Interviewer: What chemical problem does this site pose?

Designer: The target is a Bet v I/major latex protein domain-containing protein from Linum. Its mostly helical site mixes greasy side chains with charged ones, so a binder has to cover nonpolar surface without stranding charges away from water. All structures and binding effects here are computed, not measured.

Interviewer: The target sequence is: MPSEGYKTELKLVSSANDVWGAIFAATRIYPAVLPDVYEEITSTRRDGYSEGSMRKITVNMSVGFNKAARMAMEEITDVDHETRTVSCSVEDGEFVTKHYRSFETTTTVAPLPSNEGPREPGCIVRWSCSYVNAAGSLSPDVVKDLMNKTFEGLDNHLQKLIHSKTARS

The starting 66-residue minibinder is: SVPNEIFEILVIYPDPQEMIEELEELLKTTPVTPEQRKTIDDIIDALSKKDKLKAYIILAPAMAAN

Backbone model:
């Protein structure tokens, strides 16, 4: 039963609801907000947000994958808005045929403890993967770096929006 | 785009009532399709119940339309 996996965890300044909103809507949000990381994400089955949706993810050439292994077909297998949790399965593309066999992910966003004040507290994002025997698998650091760039980039963008309010008329 | 403006409103304003006021102003100042109008009305309803998470759930399909 040779299942392997690894994980990453980040504390973010933005609230759990705002971060979850961006992660849940990743099909549109990630390429719009993080074009240096995600070249394109398109729905190939269903709406691209609900369970059973399939999406094609193309990672930007600049993020350290080799030139041939930047596309994956990903199914959204579970969405739980109450726990801010989404699970996915990479079903096709060089990502699974070249690096991983049976690659599944789970992302959870949990709020940090509440503080007094008008804004919600920050959050912690936990990402994990599980895969079966990957011949020629990517270093965990490569995939962890992609995920860290993703979540940190979202947080930076959300904070930039919040701080730009003082410049608006 | 209208969905991007809605997303920004949900992020920028800490209070659901402020979000509602900004969404109502968006409706006054921006041409929207009937589908966009329904999306905004449904989001306003969710925000009136202080359900920001539901507002994001409603917004996600509208983001796909652009």
């Amino acid at each position: 039963m040779p299942s392997e996996g690894y994980k990453t965890e980040l504390k973010l300044v933005s609230s759990a609801n705002d971060v979850w909103g961006a992660i849940f809507a990743a099909t549109r949000i990630y390429p719009a907000v993080l074009p240096d990381v995600y070249e394109e994400i398109t729905s190939t089955r269903r709406d691209g947000y609900s369970e059973g949706s399939m999406r094609k993810i193309t990672v930007n050439m600049s993020v350290g994958f080799n030139k041939a292994a930047r596309m994956a077909m990903e199914e959204i297998t579970d969405v739980d808005h109450e726990t801010r949790t989404v699970s996915c399965s990479v079903e096709d593309g060089e990502f699974v045929t070249k690096h991983y066999r049976s690659f599944e992910t789970t992302t959870t966003v949990a709020p940090l403890p509440s503080n007094e004040g008008p804004r919600e507290p920050g959050c912690i994002v936990r990402w994990s993967c599980s895969y079966v025997n990957a011949a020629g698998s990517l270093s965990p650091d490569v995939v962890k770096d992609l995920m860290n760039k993703t979540f940190e980039g979202l947080d930076n963008h959300l904070q930039k929006l919040i701080h730009s309010k003082t410049a608006r008329s | 785009s209208v969905p991007n403006e809605i997303f920004e409103i949900l992020v920028i304003y800490p209070d659901p009532q402020e979000m509602i006021e900004e969404l109502e102003e968006l409706l006054k100042t921006t041409p929207v399709t009937p589908e966009q109008r329904k999306t905004i009305d449904d989001i306003i309803d969710a925000l009136s119940k202080k359900d920001k998470l539901k507002a994001y759930i409603i917004l996600a399909p509208a983001m796909a339309a652009n």

Substitutions are always in the binder. What's the verdict on Tyr56Glu?

Designer: Unfavourable, with far weaker predicted binding. Tyr56, in the binder's fourth helix, lies against target Asn17, Asp18 and Gly21 and hydrogen bonds to Asp18. The mutant has no reliable placement. Glutamate probably fails by removing the ring and bringing a negative charge toward that aspartate.

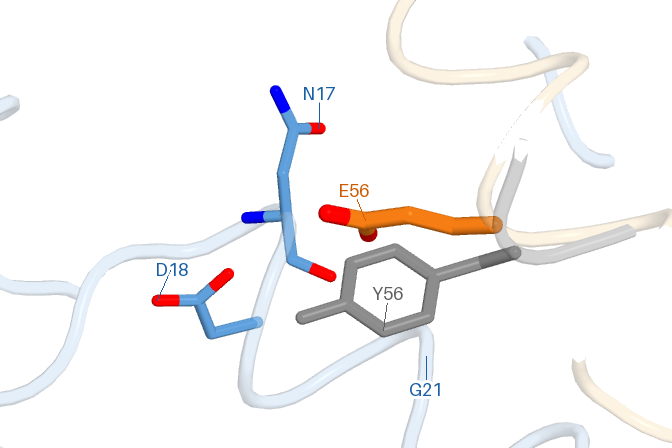
Tyr56Glu overlaid on the earlier pose, with the old side chain gray, the new one orange, and target Asn17, Asp18 and Gly21 blue. Here and below, any dashes link polar atoms that lie close in one sampled model; the text counts only contacts that most of the models share.

Interviewer: How does the mutant with Pro3Glu, Pro16Phe and Ile57Glu fare against the starting design?

Designer: It is predicted to fare better, and becomes the working design. Glu3 grazes target Arg28, where proline had no steady contact. Position 16 stays off the interface, and Glu57 rests against target His81 as isoleucine did. Binder Met63 gains target Ala25, while binder Leu53 and Ala64 lose target His81 and Tyr49, respectively. The glutamates may suit their polar neighbours, but no single substitution can take the credit.

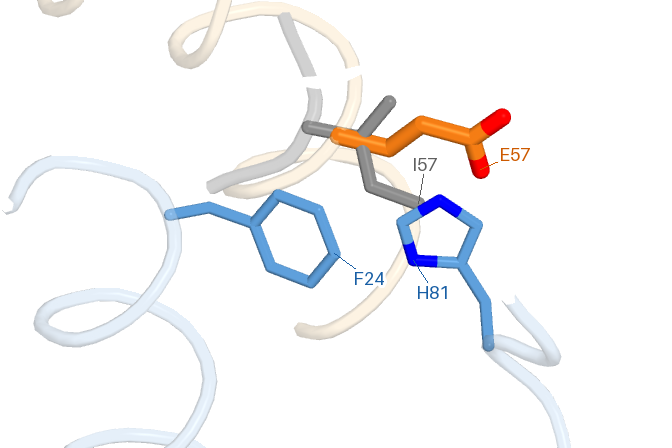
Ile57Glu beside target Phe24 and His81.

Interviewer: Glu3His, Val11Leu and Glu57Gly would impair recognition of the target. True?

Designer: True, predicted recognition is severely impaired. Val11, in the first helix, nestles against target Leu158, Leu161 and Ile162, and the mutant finds no convincing pose. Leucine may crowd that patch, while glycine removes the side chain touching target His81 and could loosen the helix. Neither effect can be separated from losing the charge near target Arg28.

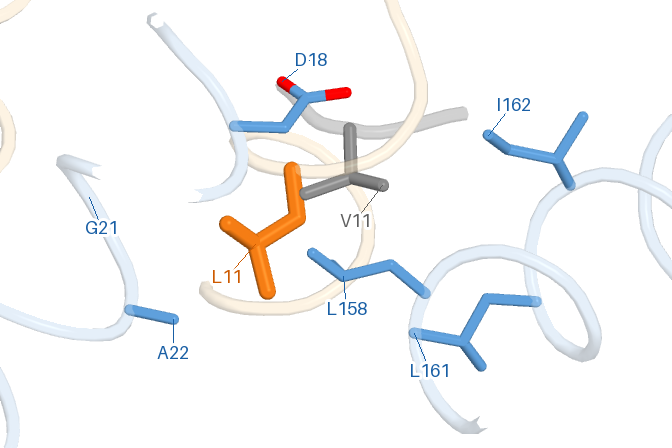
Val11Leu among target residues including Leu158, Leu161 and Ile162.

Interviewer: What's the verdict on Ile12Tyr, Tyr56His and Ala64Tyr?

Designer: Unfavourable, with much weaker modelled binding. Tyr12 trades target Leu161 for Ile162 and hydrogen bonds to the target backbone. His56 keeps the bond to target Asp18 but no longer packs against it. Tyr64 lies against target Thr27, Arg28, Asp47 and Tyr49, where alanine only skimmed the surface. However, binder Phe7, Ala60 and Met63 each lose a contact, suggesting that the added bulk disturbs the existing fit.

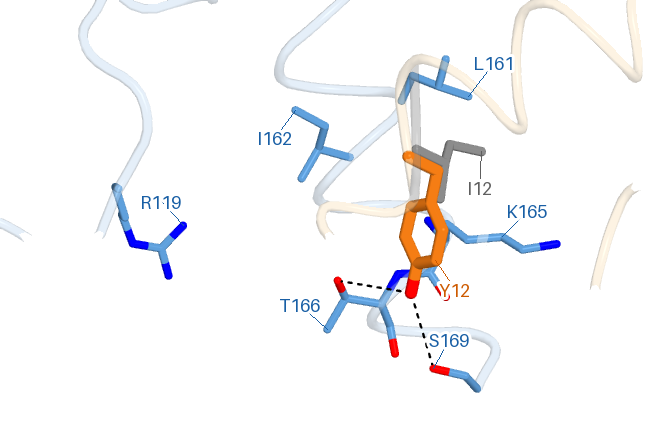
Ile12Tyr with target residues including Leu161, Ile162, Lys165 and Thr166.

Interviewer: How does the mutant with Tyr13Thr, Pro61Leu and Asn66Tyr compare with the working design?

Designer: It fares far worse in the prediction. Thr13 loses tyrosine's contact with target Lys165, Leu61 meets target Tyr49 as proline did, and Tyr66 gives up a faint touch on target Thr27. Despite some new packing along the fourth helix, binder Val11, Ile12 and Pro14 all lose hold of target Arg119, which may contribute.

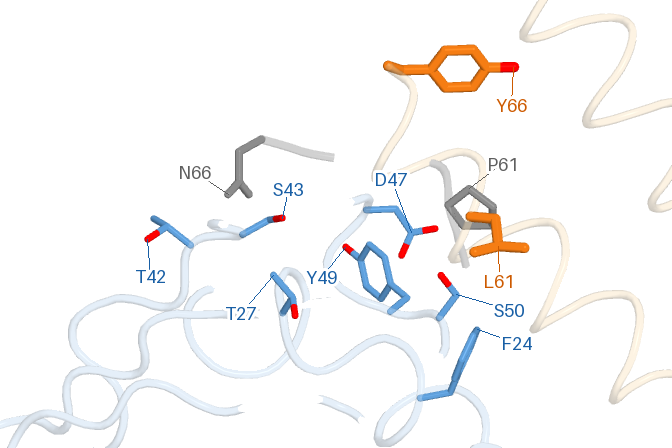
Pro61Leu and Asn66Tyr with target residues including Thr27, Asp47 and Tyr49.

Interviewer: Pro14Trp would impair recognition. True?

Designer: True, and the predicted loss is large. Pro14 sits in a binder loop against target Arg119, and with tryptophan no dependable pose emerges. The loop may need proline's rigidity, or lack room for so large a ring.

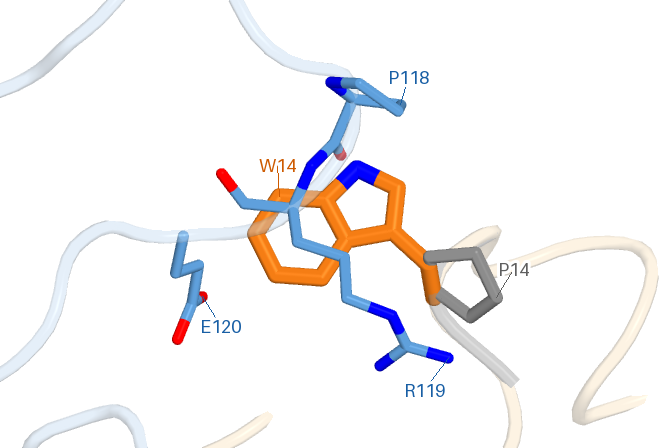
Pro14Trp overlaid on the earlier pose, near target Pro118, Arg119 and Glu120.

Interviewer: And the verdict on Tyr56Arg?

Designer: Unfavourable: computed binding falls sharply. Arginine forms a salt bridge with target Asp18, but the packing over target Asn17 and Gly21 disappears and the binder sits differently. Complementary charge apparently cannot replace a flat ring lying over glycine, which leaves the helix backbone exposed.

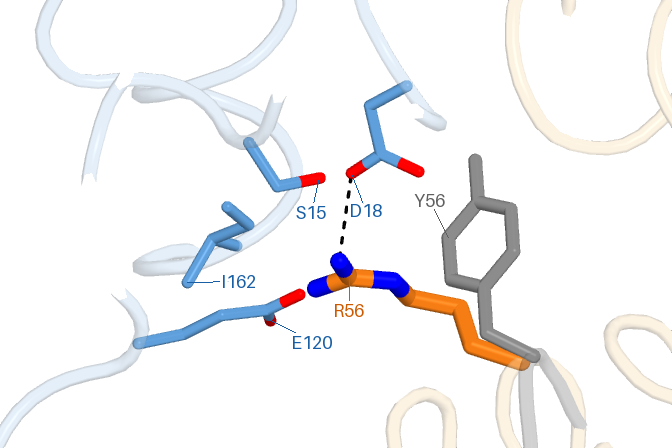
Tyr56Arg with the old binder overlaid on the new pose, showing target Ser15, Asp18, Glu120 and Ile162.

Interviewer: How do Pro14Trp, Leu53Met and Tyr56His fare together?

Designer: Far worse, by prediction. The original residues touch target Arg119, then Asn17 and Trp20, then the patch around Asp18, and the mutant cannot be placed with confidence. Pro14Trp is damaging alone and could suffice here, so this says little about methionine.

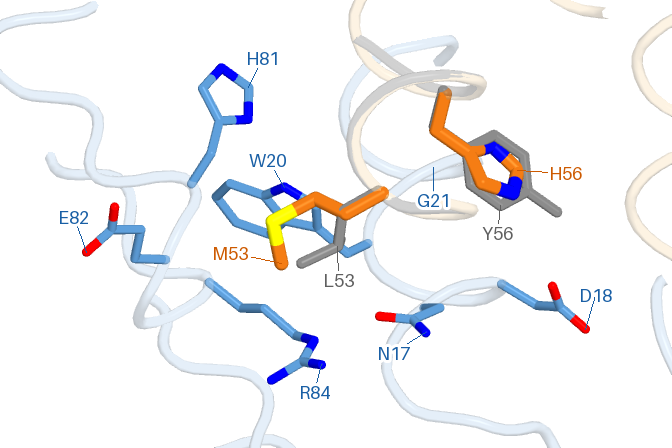
Leu53Met and Tyr56His overlaid on the earlier pose, near target Asn17, Asp18, Trp20 and Gly21.

Interviewer: Asn4Phe would impair recognition. True?

Designer: Not true; predicted recognition improves, and Phe4 joins the working design. Asparagine, in the first helix, only brushes target Arg28, whereas phenylalanine settles against Arg28, Ile29 and Ala32. The ring probably helps by covering nonpolar surface, which even arginine offers along its stem. Elsewhere, target Ala25 now meets binder Ala60 instead of Met63, and binder Pro14 and Pro61 lose their packing.

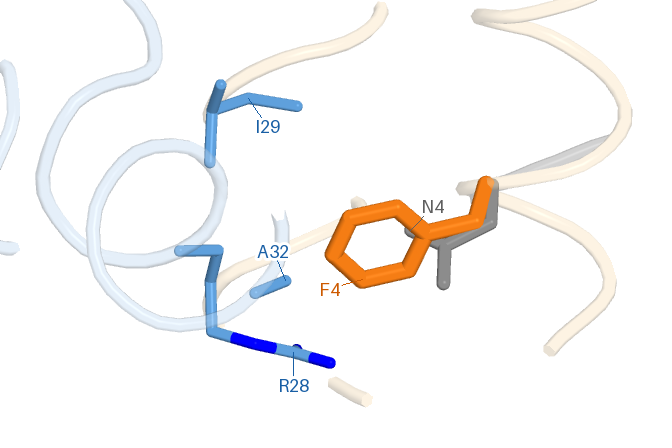
Asn4Phe beside target Arg28, Ile29 and Ala32.

Interviewer: What's the verdict on Phe7Asp?

Designer: Unfavourable, with far weaker binding expected. Phe7 reaches from the first helix to target Ala22, Ile29 and Leu158, and the mutant has no credible pose. Aspartate would leave that greasy space underfilled and put a charge where water is scarce.

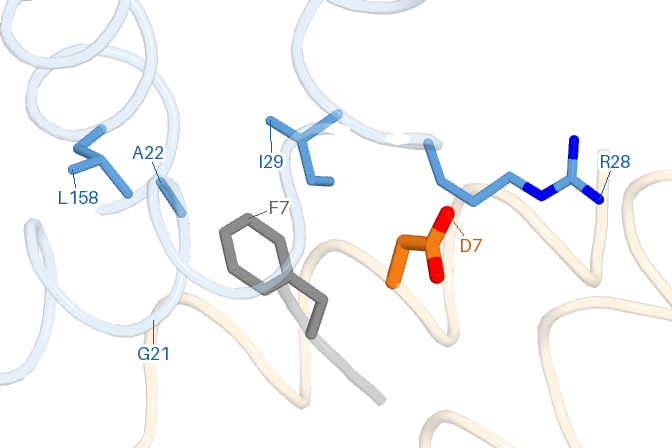
Phe7Asp among target residues including Ala22, Ile29 and Leu158.

Interviewer: How does Ala60Leu fare?

Designer: Far worse, as modelled. Ala60, in the fourth helix, fits against target Phe24, Ala25 and Tyr49. Leucine keeps the first two but loses Tyr49, and a new hydrogen bond from binder Ser1 to target Arg28 does not compensate. The larger side chain likely props the surfaces apart.

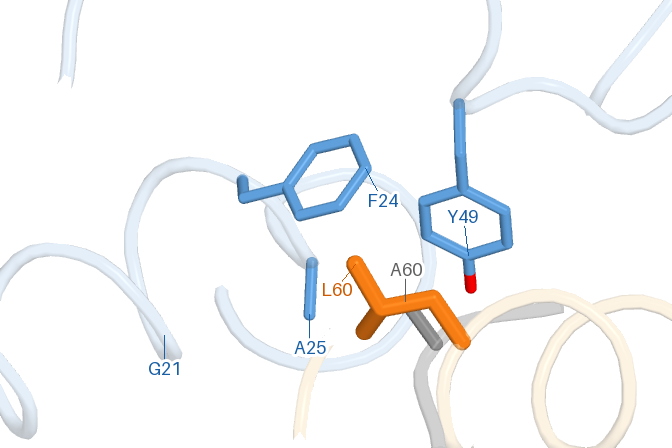
Ala60Leu beside target Gly21, Phe24, Ala25 and Tyr49.

Interviewer: Ser1Asp, Phe4Asn and Pro14Gly would impair recognition. True?

Designer: True, predicted recognition is impaired, though less drastically. Asp1 gains a salt bridge to target Arg28, where serine had no steady partner, and position 14 has no steady contact either way. Asn4 surrenders the ring's packing, and binder Ala60 loses target Phe24 and Ala25. Given the effect of Asn4Phe alone, reversing it is the likeliest cause.

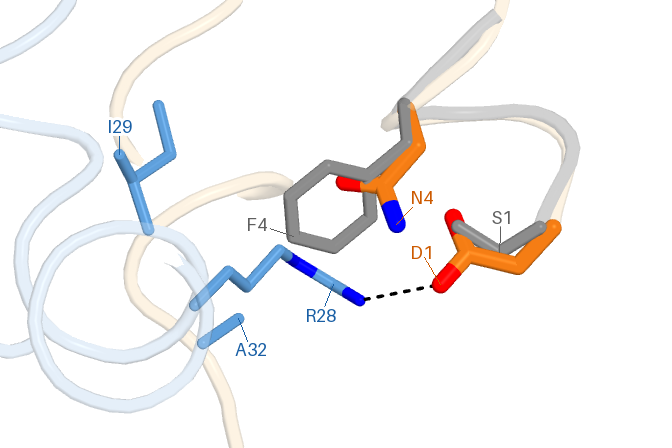
Phe4Asn and Ser1Asp with target Arg28, Ile29 and Ala32.

Interviewer: Your verdict on Val11Arg?

Designer: Unfavourable, with a large predicted loss of binding. Valine's seat on target Leu158, Leu161 and Ile162 is hydrophobic, and the mutant finds no settled position. Arginine is probably both too long and too costly to strip of water there.

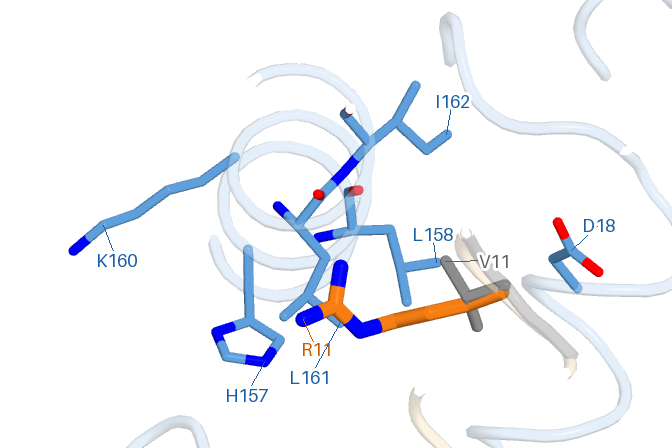
Val11Arg overlaid on the earlier pose, near target Leu158, Leu161 and Ile162.

Interviewer: How does the mutant with Glu8Leu, Ile12Val and Tyr56Glu compare?

Designer: It is predicted to fare far worse. Binder Glu8 and Ile12 both lean on target Leu161, with Ile12 also reaching target Lys165, but no trustworthy pose shows what their replacements do. Tyr56Glu is harmful alone, so losing that ring could explain the result.

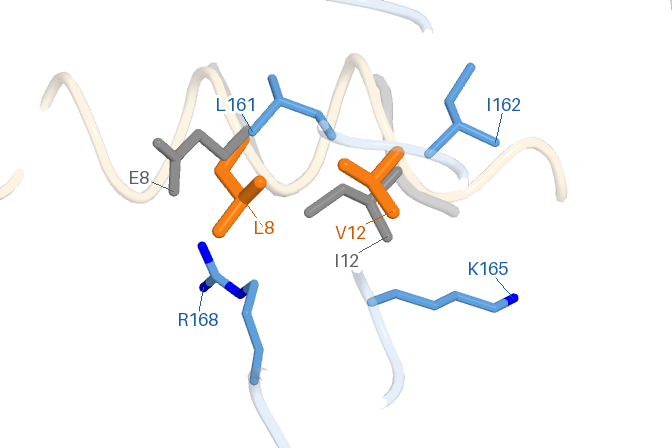
Ile12Val and Glu8Leu overlaid on the earlier pose, near target Leu161, Ile162, Lys165 and Arg168.

Interviewer: Leu10Gly, Val11Asp and Glu57Tyr would impair recognition. True?

Designer: True, modelled recognition drops steeply. Beforehand, Leu10 just reaches target Asp18, Val11 occupies its hydrophobic patch and Glu57 meets target His81; afterwards the placement is uncertain. Burying aspartate is a plausible cause, and glycine may weaken the first helix, but tyrosine's effect is unknown.

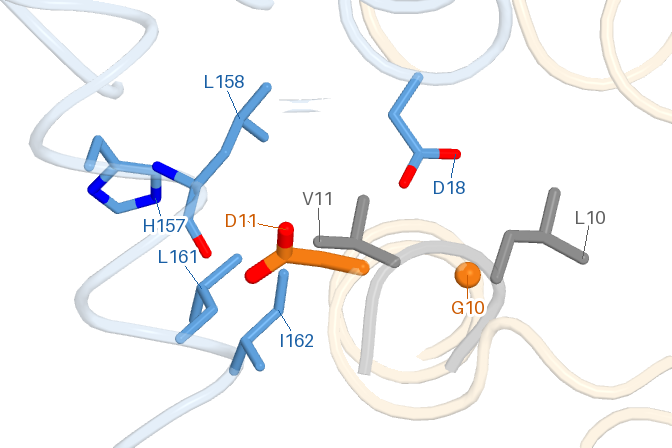
Val11Asp and Leu10Gly overlaid on the earlier pose, near target Asp18, Leu158, Leu161 and Ile162.

Interviewer: What's the verdict on Lys52Glu, Tyr56Trp and Pro61Ala?

Designer: Unfavourable, with far weaker computed binding. Lys52's salt bridge to target Asp18 gives way to like charges close together, although Glu52 engages target Asn17 and Arg119. Trp56 retains only target Gly21, and Ala61 loses a light touch on target Tyr49. Binder Leu53 also shifts from target Asn17 and Trp20 to His81. Depriving target Asp18 of both polar partners is a likely contributor.

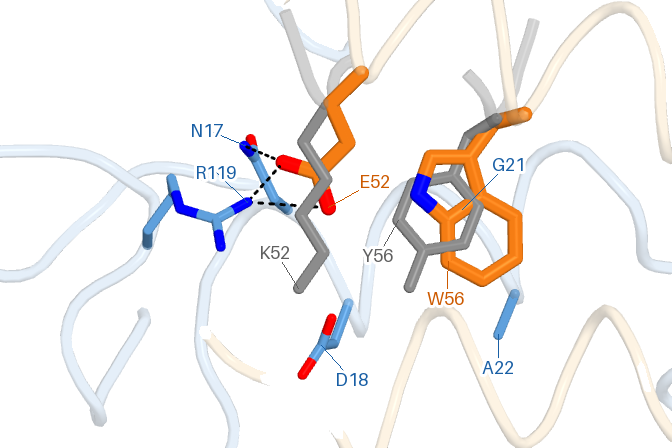
Tyr56Trp and Lys52Glu with target residues including Asn17, Asp18, Gly21 and Arg119.

Interviewer: Which design is best overall?

Designer: The one carrying Pro3Glu, Asn4Phe, Pro16Phe and Ile57Glu. It is predicted to bind far better than the start, with a confidently modelled interface.

Its sequence is: SVEFEIFEILVIYPDFQEMIEELEELLKTTPVTPEQRKTIDDIIDALSKKDKLKAYEILAPAMAAN

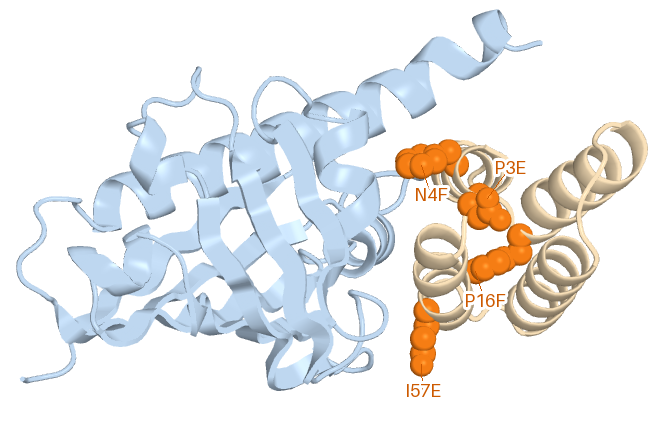
The whole final complex, with the target pale blue, the binder pale orange and the substituted side chains as orange spheres.

Interviewer: So what does this target want from a binder?

Designer: The predictions favor a nonpolar face on the first helix: Phe4 against target Arg28, Ile29 and Ala32, Phe7 against target Ala22, Ile29 and Leu158, and compact Val11 against target Leu158, Leu161 and Ile162, flanked by binder Glu8 and Ile12. On the fourth helix, they favor Tyr56 covering target Gly21 and joining binder Lys52 in engaging target Asp18, with small Ala60 where the surfaces meet closely. Binder Leu53, Glu57, Met63 and Ala64 complete that face, though their individual contributions are untested.

They argue against charge at binder positions 7 and 11, extra bulk at 60, and replacing the tyrosine at 56. They also discourage trading well-fitted packing for an extra salt bridge or hydrogen bond.